Interviewer: The target is an actinomycete phosphinothricin acetyltransferase: MTSLLVRDATSADAQTCAEIYAPYVAGTAASFETDPPTPAEVARRIAVAQQHHAWLVAERDGAVLGYAYGTDWKSRPAYRWTCETSVYVADGRRGGGVGRTLYDALLARLTVRGFRTVIASMTLPNTASARLHEALGFRPVGVLSRVGWKNGRWHDVALLRCSLGPDPAETDDAPPEPS

The starting antibody Fv, numbered sequentially along each chain, is: VH: QVQLTESGPGLVAPSQSLSITCTVSGFSLTRYAVHWVRQPPGKGLEWLVVIFFNGRKYYNSALKSRLSISKDNSKSQVFLKMNSLQTDDTAMYYCARDEPLGYWGQGTTLTVSS VL: DIELTQSPATLSVTPGDSVSLSCRASQSIIDYLHWYQQKSHESPRLLIKYTDELESGIPSRFSGSGSGTDFTLSINSVETEDFGMYFCQQSAQFPSTFGGGTKLEIK

The predicted pose of the binder on its target:
């Protein structure tokens, strides 16, 4: 049985990542972007994420089936141990464990880099994403009602949170800076 | 076929420590979280602790100072330890898998008595 | 910690009756509420996940409803094998917690 390979994305993956993402942007409210980004813009986003977080792709038999990445959550310096994560799976490839495999690897990478908290946000309703996040240890923080206007109506956004790294009760020291 | 099987000492004196093992088959501990839940005789269910695929742990607030959990992925085993046992720790102890708990072991009885 | 209050504590019915069991959370748990059945001398068995999703292999006479803080397990036309304990569980935040249970017994 051919297994998924999870690896770092490069600029060569930008075209495929843009193609995976575009239907989410154009056809749904799962992304609050309104115009799908170009491959050139996706390449830039990949480079930024690789610098301080990670951008991973999952492939099987040479085909990329999905990707996941981390970004800054908020800009003020006290947030630098917190990041936001996203995962996108190609249409027709959902339900096969691709998203789970990507997230397993992404959370491991962010842990090694020294991040302590991960935030995920999702436009409601989104049962499949909620189940994936719960299985990984995310739990809901709250719902931001009517925070996005897209496709002729208001949308609610759920925020979920997961802890990374050592149990906070195991150390009183300041966390090391993320690398 | 998913199976979870608990094994433990059965009878333990007060103030001593409990060590219970959950042996799993049909799935990998590198992919699934395992929970411990206990049930005192004639009473309800009490969630104790979970260990996730990546080793992250969460504990019952009231018992956190006395509980520890660990696992050995290669042996397909999860270990629950509880210190400073008291008679009210007498219960059936279950391990279970999934979010929510779709697969349960048969449980192992712990009696804390002098 | 989130407290779950189940009511009634005991419900006595005749086979063929339809019943509803209540679970109330001390704060919103959205739809992160699950229902379990436990018969004497057996391990708990998952019935309903995420408020209203029937677990595979569970009879369709079981259903769940609710949201936020108020949740209901319904059994349409109780059968003799349905008698036992029923527990709700929340997984919205750690620590996860169970309700105190409802005993469904034969009248």

Where do they meet?

Designer: All structures and outcomes here are computed predictions, not measurements. The site spans a target helix bearing Arg100 and Asp104, another running from Thr127 to Leu136, a strand with Arg139 and Pro140, and a loop around Gly165.

Interviewer: Does light-chain Ile30→Lys improve binding?

Designer: No, predicted binding is worse. Ile30, in CDR-L1, rests against the target's Pro140. The lysine mutant has no reliable pose, but charge may suit that nonpolar ring poorly.

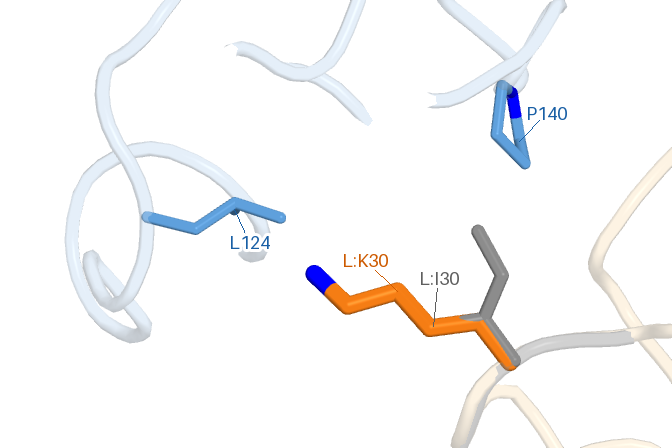
Light-chain Ile30→Lys near target Leu124 and Pro140, overlaid on the earlier pose, with the old side chain gray, the new orange and target residues blue. These views use one predicted model apiece and draw its polar contacts as dashes; only those that persist from model to model count as bonds in the text.

Interviewer: True or false: light-chain Ile30→Arg strengthens binding.

Designer: False; modelled binding weakens. Again the pose is uncertain, and two positive residues faring alike suggests keeping charge away from the target's Pro140. Ile30 stays.

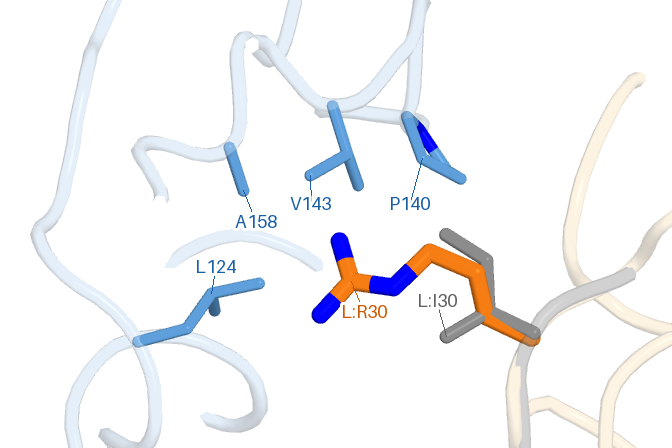
Light-chain Ile30→Arg overlaid on the earlier pose, near target Leu124, Pro140 and Val143.

Interviewer: Would heavy-chain Arg31→Asp disrupt binding?

Designer: No, predicted binding improves greatly, and this becomes the working design. In CDR-H1, Arg31 forms a salt bridge with the target's Asp104 and a hydrogen bond with Thr101. Aspartate trades these for a salt bridge to Arg100, keeping the backbone hydrogen bond to that residue. Heavy-chain Thr30 and Phe53 also reach Arg100, and Phe52 reaches Ala135, so the gain may reflect broader resettling.

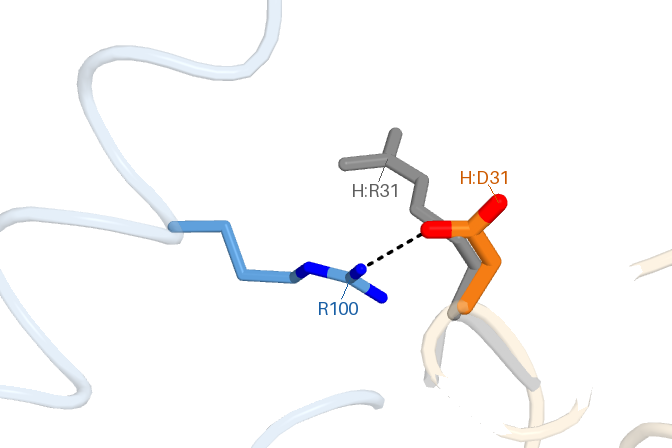
Heavy-chain Arg31→Asp beside target Arg100, with the old binder overlaid on the new pose.

Interviewer: Does heavy-chain Asp31→Ser + Asn54→Asp improve binding?

Designer: No, it is predicted to be worse. Serine keeps the backbone bond but loses the salt bridge to the target's Arg100. In CDR-H2, Asn54 hydrogen-bonds to the target's Asp104, whereas aspartate loses contact, plausibly through repulsion. Either change could be responsible.

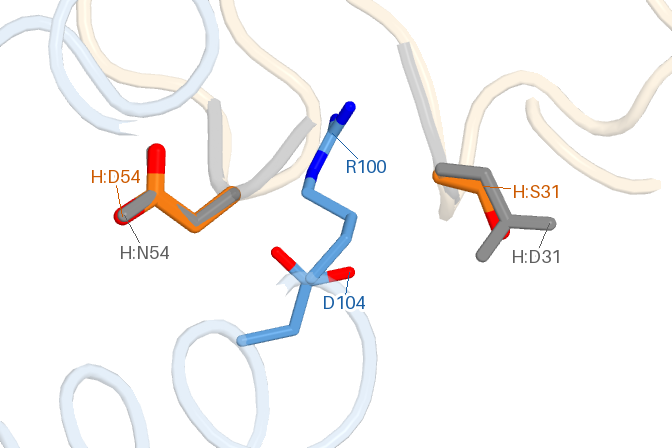
Heavy-chain Asp31→Ser + Asn54→Asp near target Arg100 and Asp104, with the old binder overlaid on the new pose.

Interviewer: True or false: light-chain Tyr50→Trp strengthens binding.

Designer: False; computed binding gets weaker. Both rings lie against the target's Arg131 and Glu134 from CDR-L2, but only tyrosine hydrogen-bonds to Glu134. Its hydroxyl probably matters more than extra ring area.

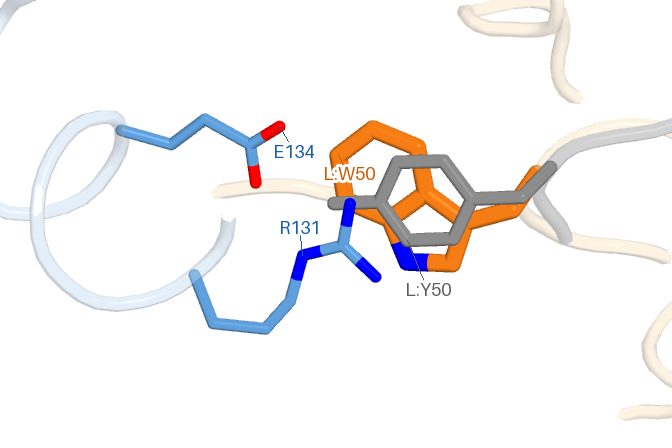
Light-chain Tyr50→Trp beside target Arg131 and Glu134.

Interviewer: Would heavy-chain Gly102→Ala + light-chain Ile30→Leu disrupt binding?

Designer: No, predicted binding looks undisturbed. Position 102, in CDR-H3, makes no lasting target contact either way, and leucine covers Pro140 as isoleucine does. Neither change is kept.

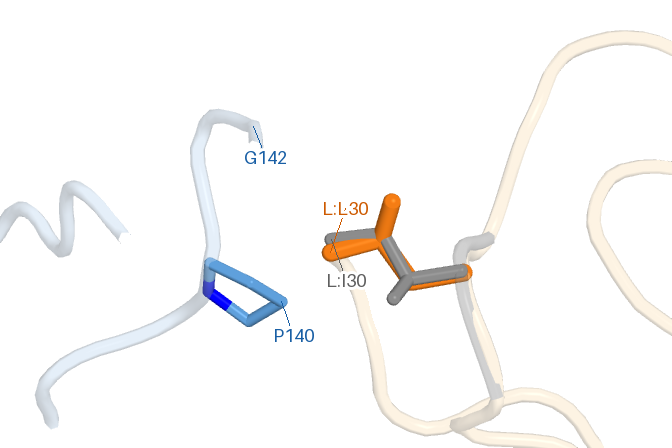
Light-chain Ile30→Leu near target Pro140 and Gly142.

Interviewer: Does heavy-chain Phe53→Tyr + Tyr59→Ser improve binding?

Designer: No, predicted binding is far worse. In CDR-H2, Phe53 nestles against the target's Arg100, Asp104 and Leu136, while Tyr59 has no consistent contact. An added hydroxyl might crowd the site, or Tyr59 might support the loop. Without a dependable pose, the cause stays open.

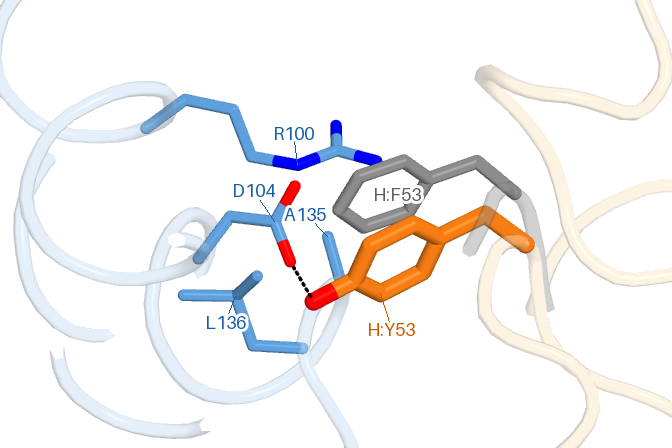
Heavy-chain Phe53→Tyr near target Arg100, Asp104 and Leu136.

Interviewer: True or false: heavy-chain Asn54→Asp + light-chain Ile30→Leu strengthens binding.

Designer: False; modelled binding is much weaker, with no trustworthy pose. Leucine has already been tolerated, so suspicion falls on replacing a hydrogen-bond partner of the target's Asp104 with another acid.

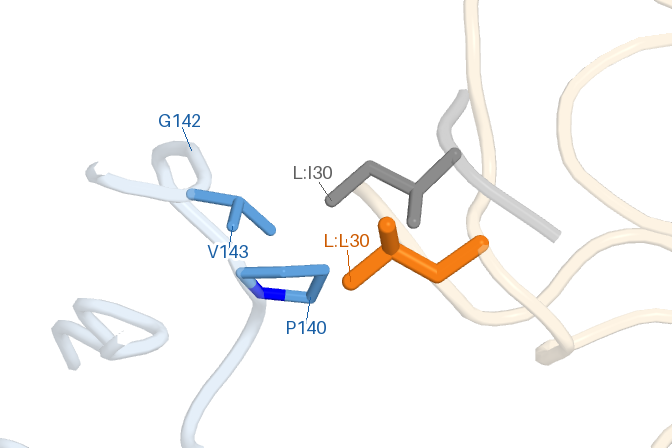
Light-chain Ile30→Leu near target Pro140, Gly142 and Val143.

Interviewer: Would light-chain Ile30→Leu alone disrupt binding?

Designer: No, the prediction is about the same, and Ile30 stays. Either hydrophobic side chain sits against the target's Pro140. That strengthens the case against heavy-chain Asn54→Asp in the previous pair.

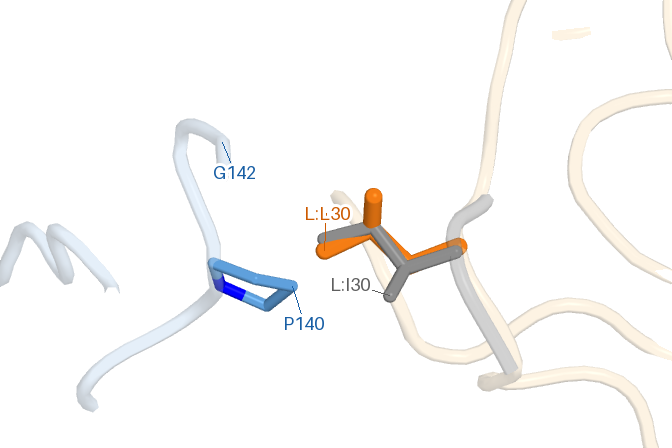
Light-chain Ile30→Leu beside target Pro140 and Gly142.

Interviewer: Does heavy-chain Phe52→Leu + light-chain Tyr50→Leu improve binding?

Designer: No, computed binding is far worse. Phe52, in CDR-H2, covers the target's Ala135, Leu136 and Gly137, while Tyr50 bonds to Glu134. Leucine offers neither a flat ring nor a hydroxyl, but the pose is unresolved and the two changes cannot be separated.

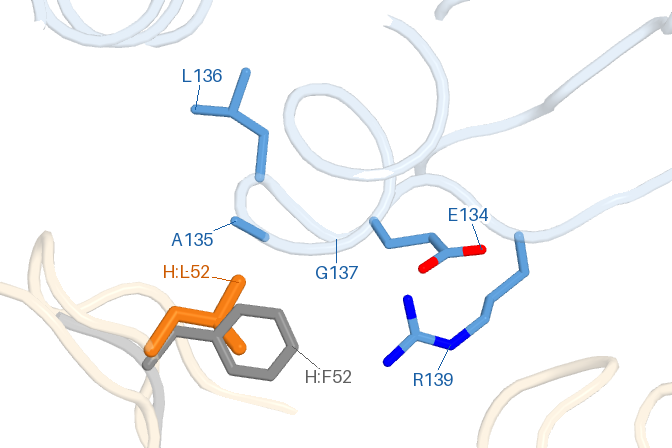
Heavy-chain Phe52→Leu near target Ala135, Leu136 and Gly137.

Interviewer: True or false: heavy-chain Asp98→Leu + light-chain Asp31→Phe strengthens binding.

Designer: True, predicted binding improves, and both join the working design. Neither aspartate holds a steady target contact. Phe31, in CDR-L1, now lies against the target's Leu124, Thr127 and Ala130, while Leu98, in CDR-H3, just grazes Glu134. Burying that largely nonpolar patch is an attractive explanation, though neither change is tested alone. Meanwhile, heavy-chain Asp31 loses its salt bridge to Arg100 and sits near the like-charged Asp104.

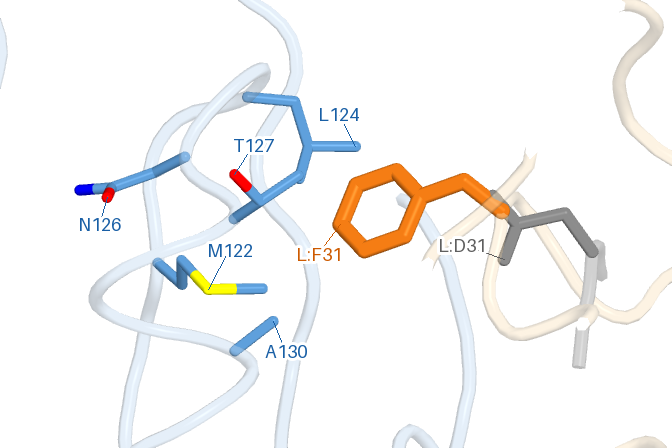
Light-chain Asp31→Phe beside target Leu124, Thr127 and Ala130.

Interviewer: Would heavy-chain Arg56→His + Tyr58→Ile disrupt binding?

Designer: Yes, modelled binding suffers. From CDR-H2, Arg56 hydrogen-bonds to the target's backbone from Ser163 through Pro166, and Tyr58 brushes Ser163. Neither replacement keeps contact. Histidine probably lacks the reach of arginine, though Ile58 may contribute to the loss.

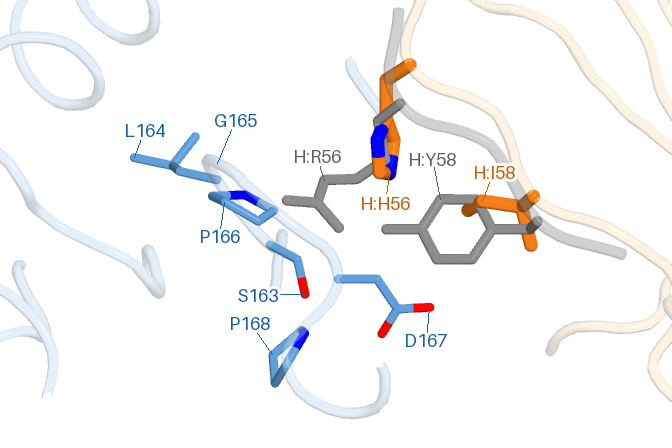
Heavy-chain Arg56→His + Tyr58→Ile near the target stretch from Ser163 to Pro168.

Interviewer: Does heavy-chain Asp31→Arg improve binding?

Designer: Yes, predicted binding improves, and the working design takes back its original arginine. Aspartate's uneasy proximity to the target's Asp104 becomes a salt bridge, and the backbone bond to Arg100 survives, although two positive charges are now close. With opposite target charges side by side, the preferred residue seems to depend on how the rest of the antibody sits.

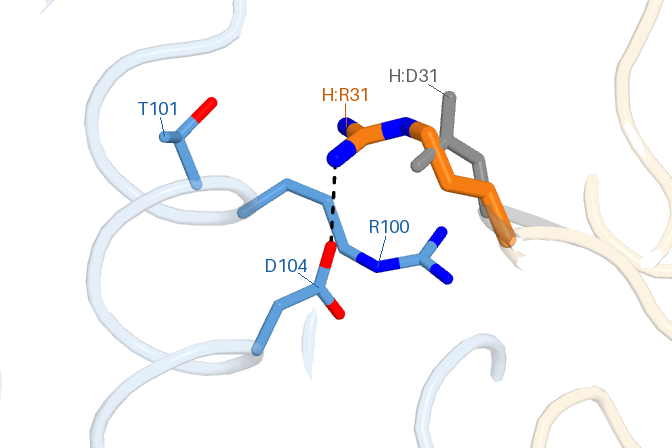
Heavy-chain Asp31→Arg near target Arg100, Thr101 and Asp104.

Interviewer: True or false: heavy-chain Phe53→Arg + light-chain Tyr32→Leu strengthens binding.

Designer: False; computed binding is far weaker. Arg53 keeps the contact with the target's Leu136 and gains a salt bridge to Asp104, but brings positive charge near Arg100. In CDR-L1, Tyr32 spans Ala130, Glu134 and Pro140, whereas leucine reaches only Pro140. Repulsion, lost packing or both may outweigh the new bridge.

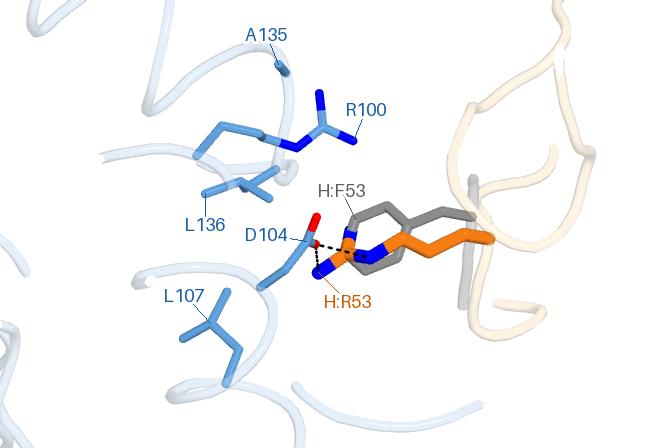
Heavy-chain Phe53→Arg near target Arg100, Asp104 and Leu136.

Interviewer: Would heavy-chain Phe52→Asp disrupt binding?

Designer: Yes, predicted binding drops sharply. The ring's contacts with the target's Leu136 and Gly137 vanish, and heavy-chain Glu99 slips off Ala135. This single change suggests that the end of the helix needs a broad nonpolar partner.

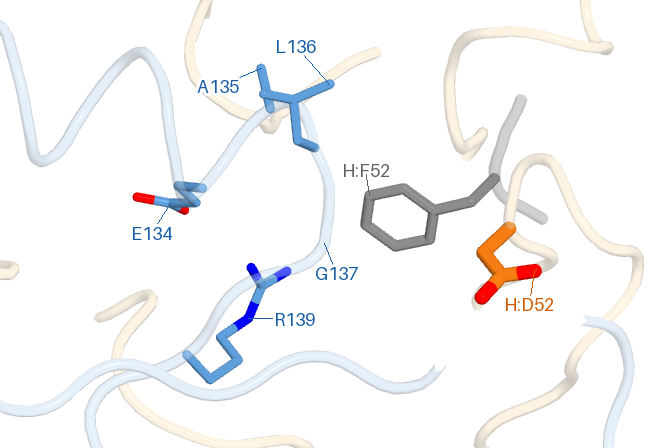
Heavy-chain Phe52→Asp near target Ala135, Leu136 and Gly137.

Interviewer: Does light-chain Phe31→Met + Glu55→Ala improve binding?

Designer: No, it is predicted to be roughly neutral, so neither is kept. Methionine only skims the target's Met122, Leu124, Asn126 and Ala130, but light-chain Ile30 gains contact with Leu124, perhaps compensating. Position 55, in CDR-L2, has no stable contact either way.

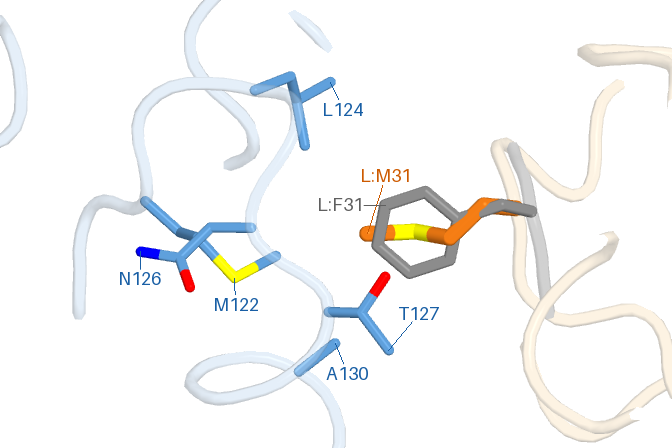
Light-chain Phe31→Met near target Met122, Leu124, Asn126 and Ala130.

Interviewer: True or false: light-chain Phe94→Thr strengthens binding.

Designer: False; modelled binding weakens. Phe94, in CDR-L3, lies against the target's Arg139, which threonine hardly reaches, and light-chain Ser91 loses its backbone hydrogen bond to that residue. An aromatic face probably suits arginine's flat, charged end.

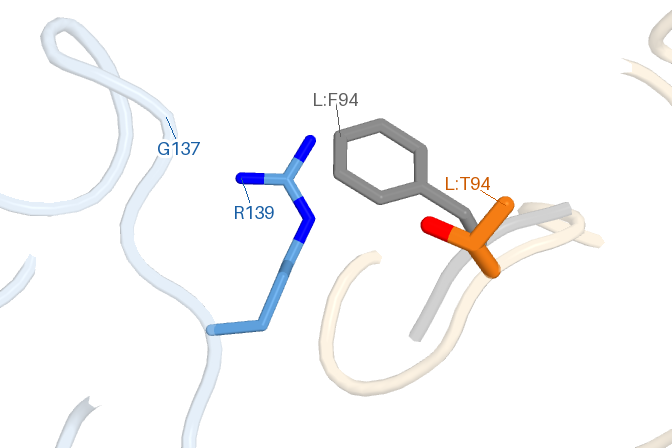
Light-chain Phe94→Thr near target Gly137 and Arg139.

Interviewer: Which design comes out best overall?

Designer: The one carrying heavy-chain Asp98→Leu + light-chain Asp31→Phe, with heavy-chain Arg31 restored. Its modelled interface is confident, and it is predicted to bind far better than the start: VH: QVQLTESGPGLVAPSQSLSITCTVSGFSLTRYAVHWVRQPPGKGLEWLVVIFFNGRKYYNSALKSRLSISKDNSKSQVFLKMNSLQTDDTAMYYCARLEPLGYWGQGTTLTVSS VL: DIELTQSPATLSVTPGDSVSLSCRASQSIIFYLHWYQQKSHESPRLLIKYTDELESGIPSRFSGSGSGTDFTLSINSVETEDFGMYFCQQSAQFPSTFGGGTKLEIK

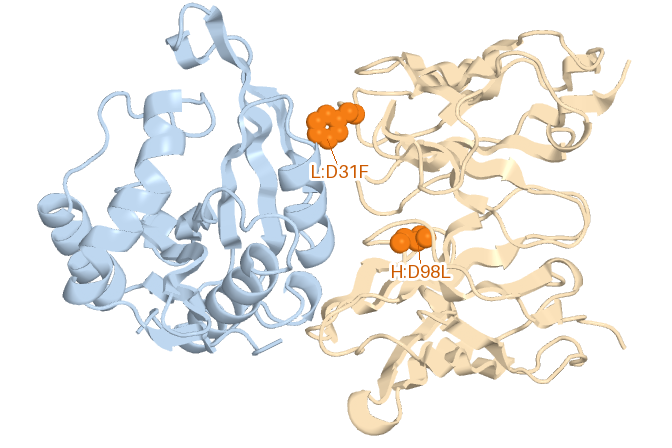
The final complex, with the target pale blue, the binder pale orange and side chains that differ from the start as orange spheres.

Interviewer: What does this target want from a binder?

Designer: The predictions favor nonpolar coverage with well-placed polar partners. On the heavy chain, that means Phe52 and Phe53 over the target's Leu136, and long Arg56 reaching the backbone around Gly165. Arg31 pairs with Asp104 in this design, though its best charge depends on context. Glu99 forms a salt bridge with Arg139, but is never varied.

On the light chain, they favor isoleucine or leucine at 30 against Pro140, and phenylalanine or perhaps methionine at 31 by Leu124, alongside heavy-chain Leu98. Tyr32 and Tyr50 cover Glu134, with Tyr50 supplying a hydrogen bond, and Phe94 covers Arg139.

They disfavor positive charge at light-chain 30, aspartate at heavy-chain 52 and probably 54, and trading the interface's aromatic rings at heavy-chain 52 or light-chain 94 for small polar side chains.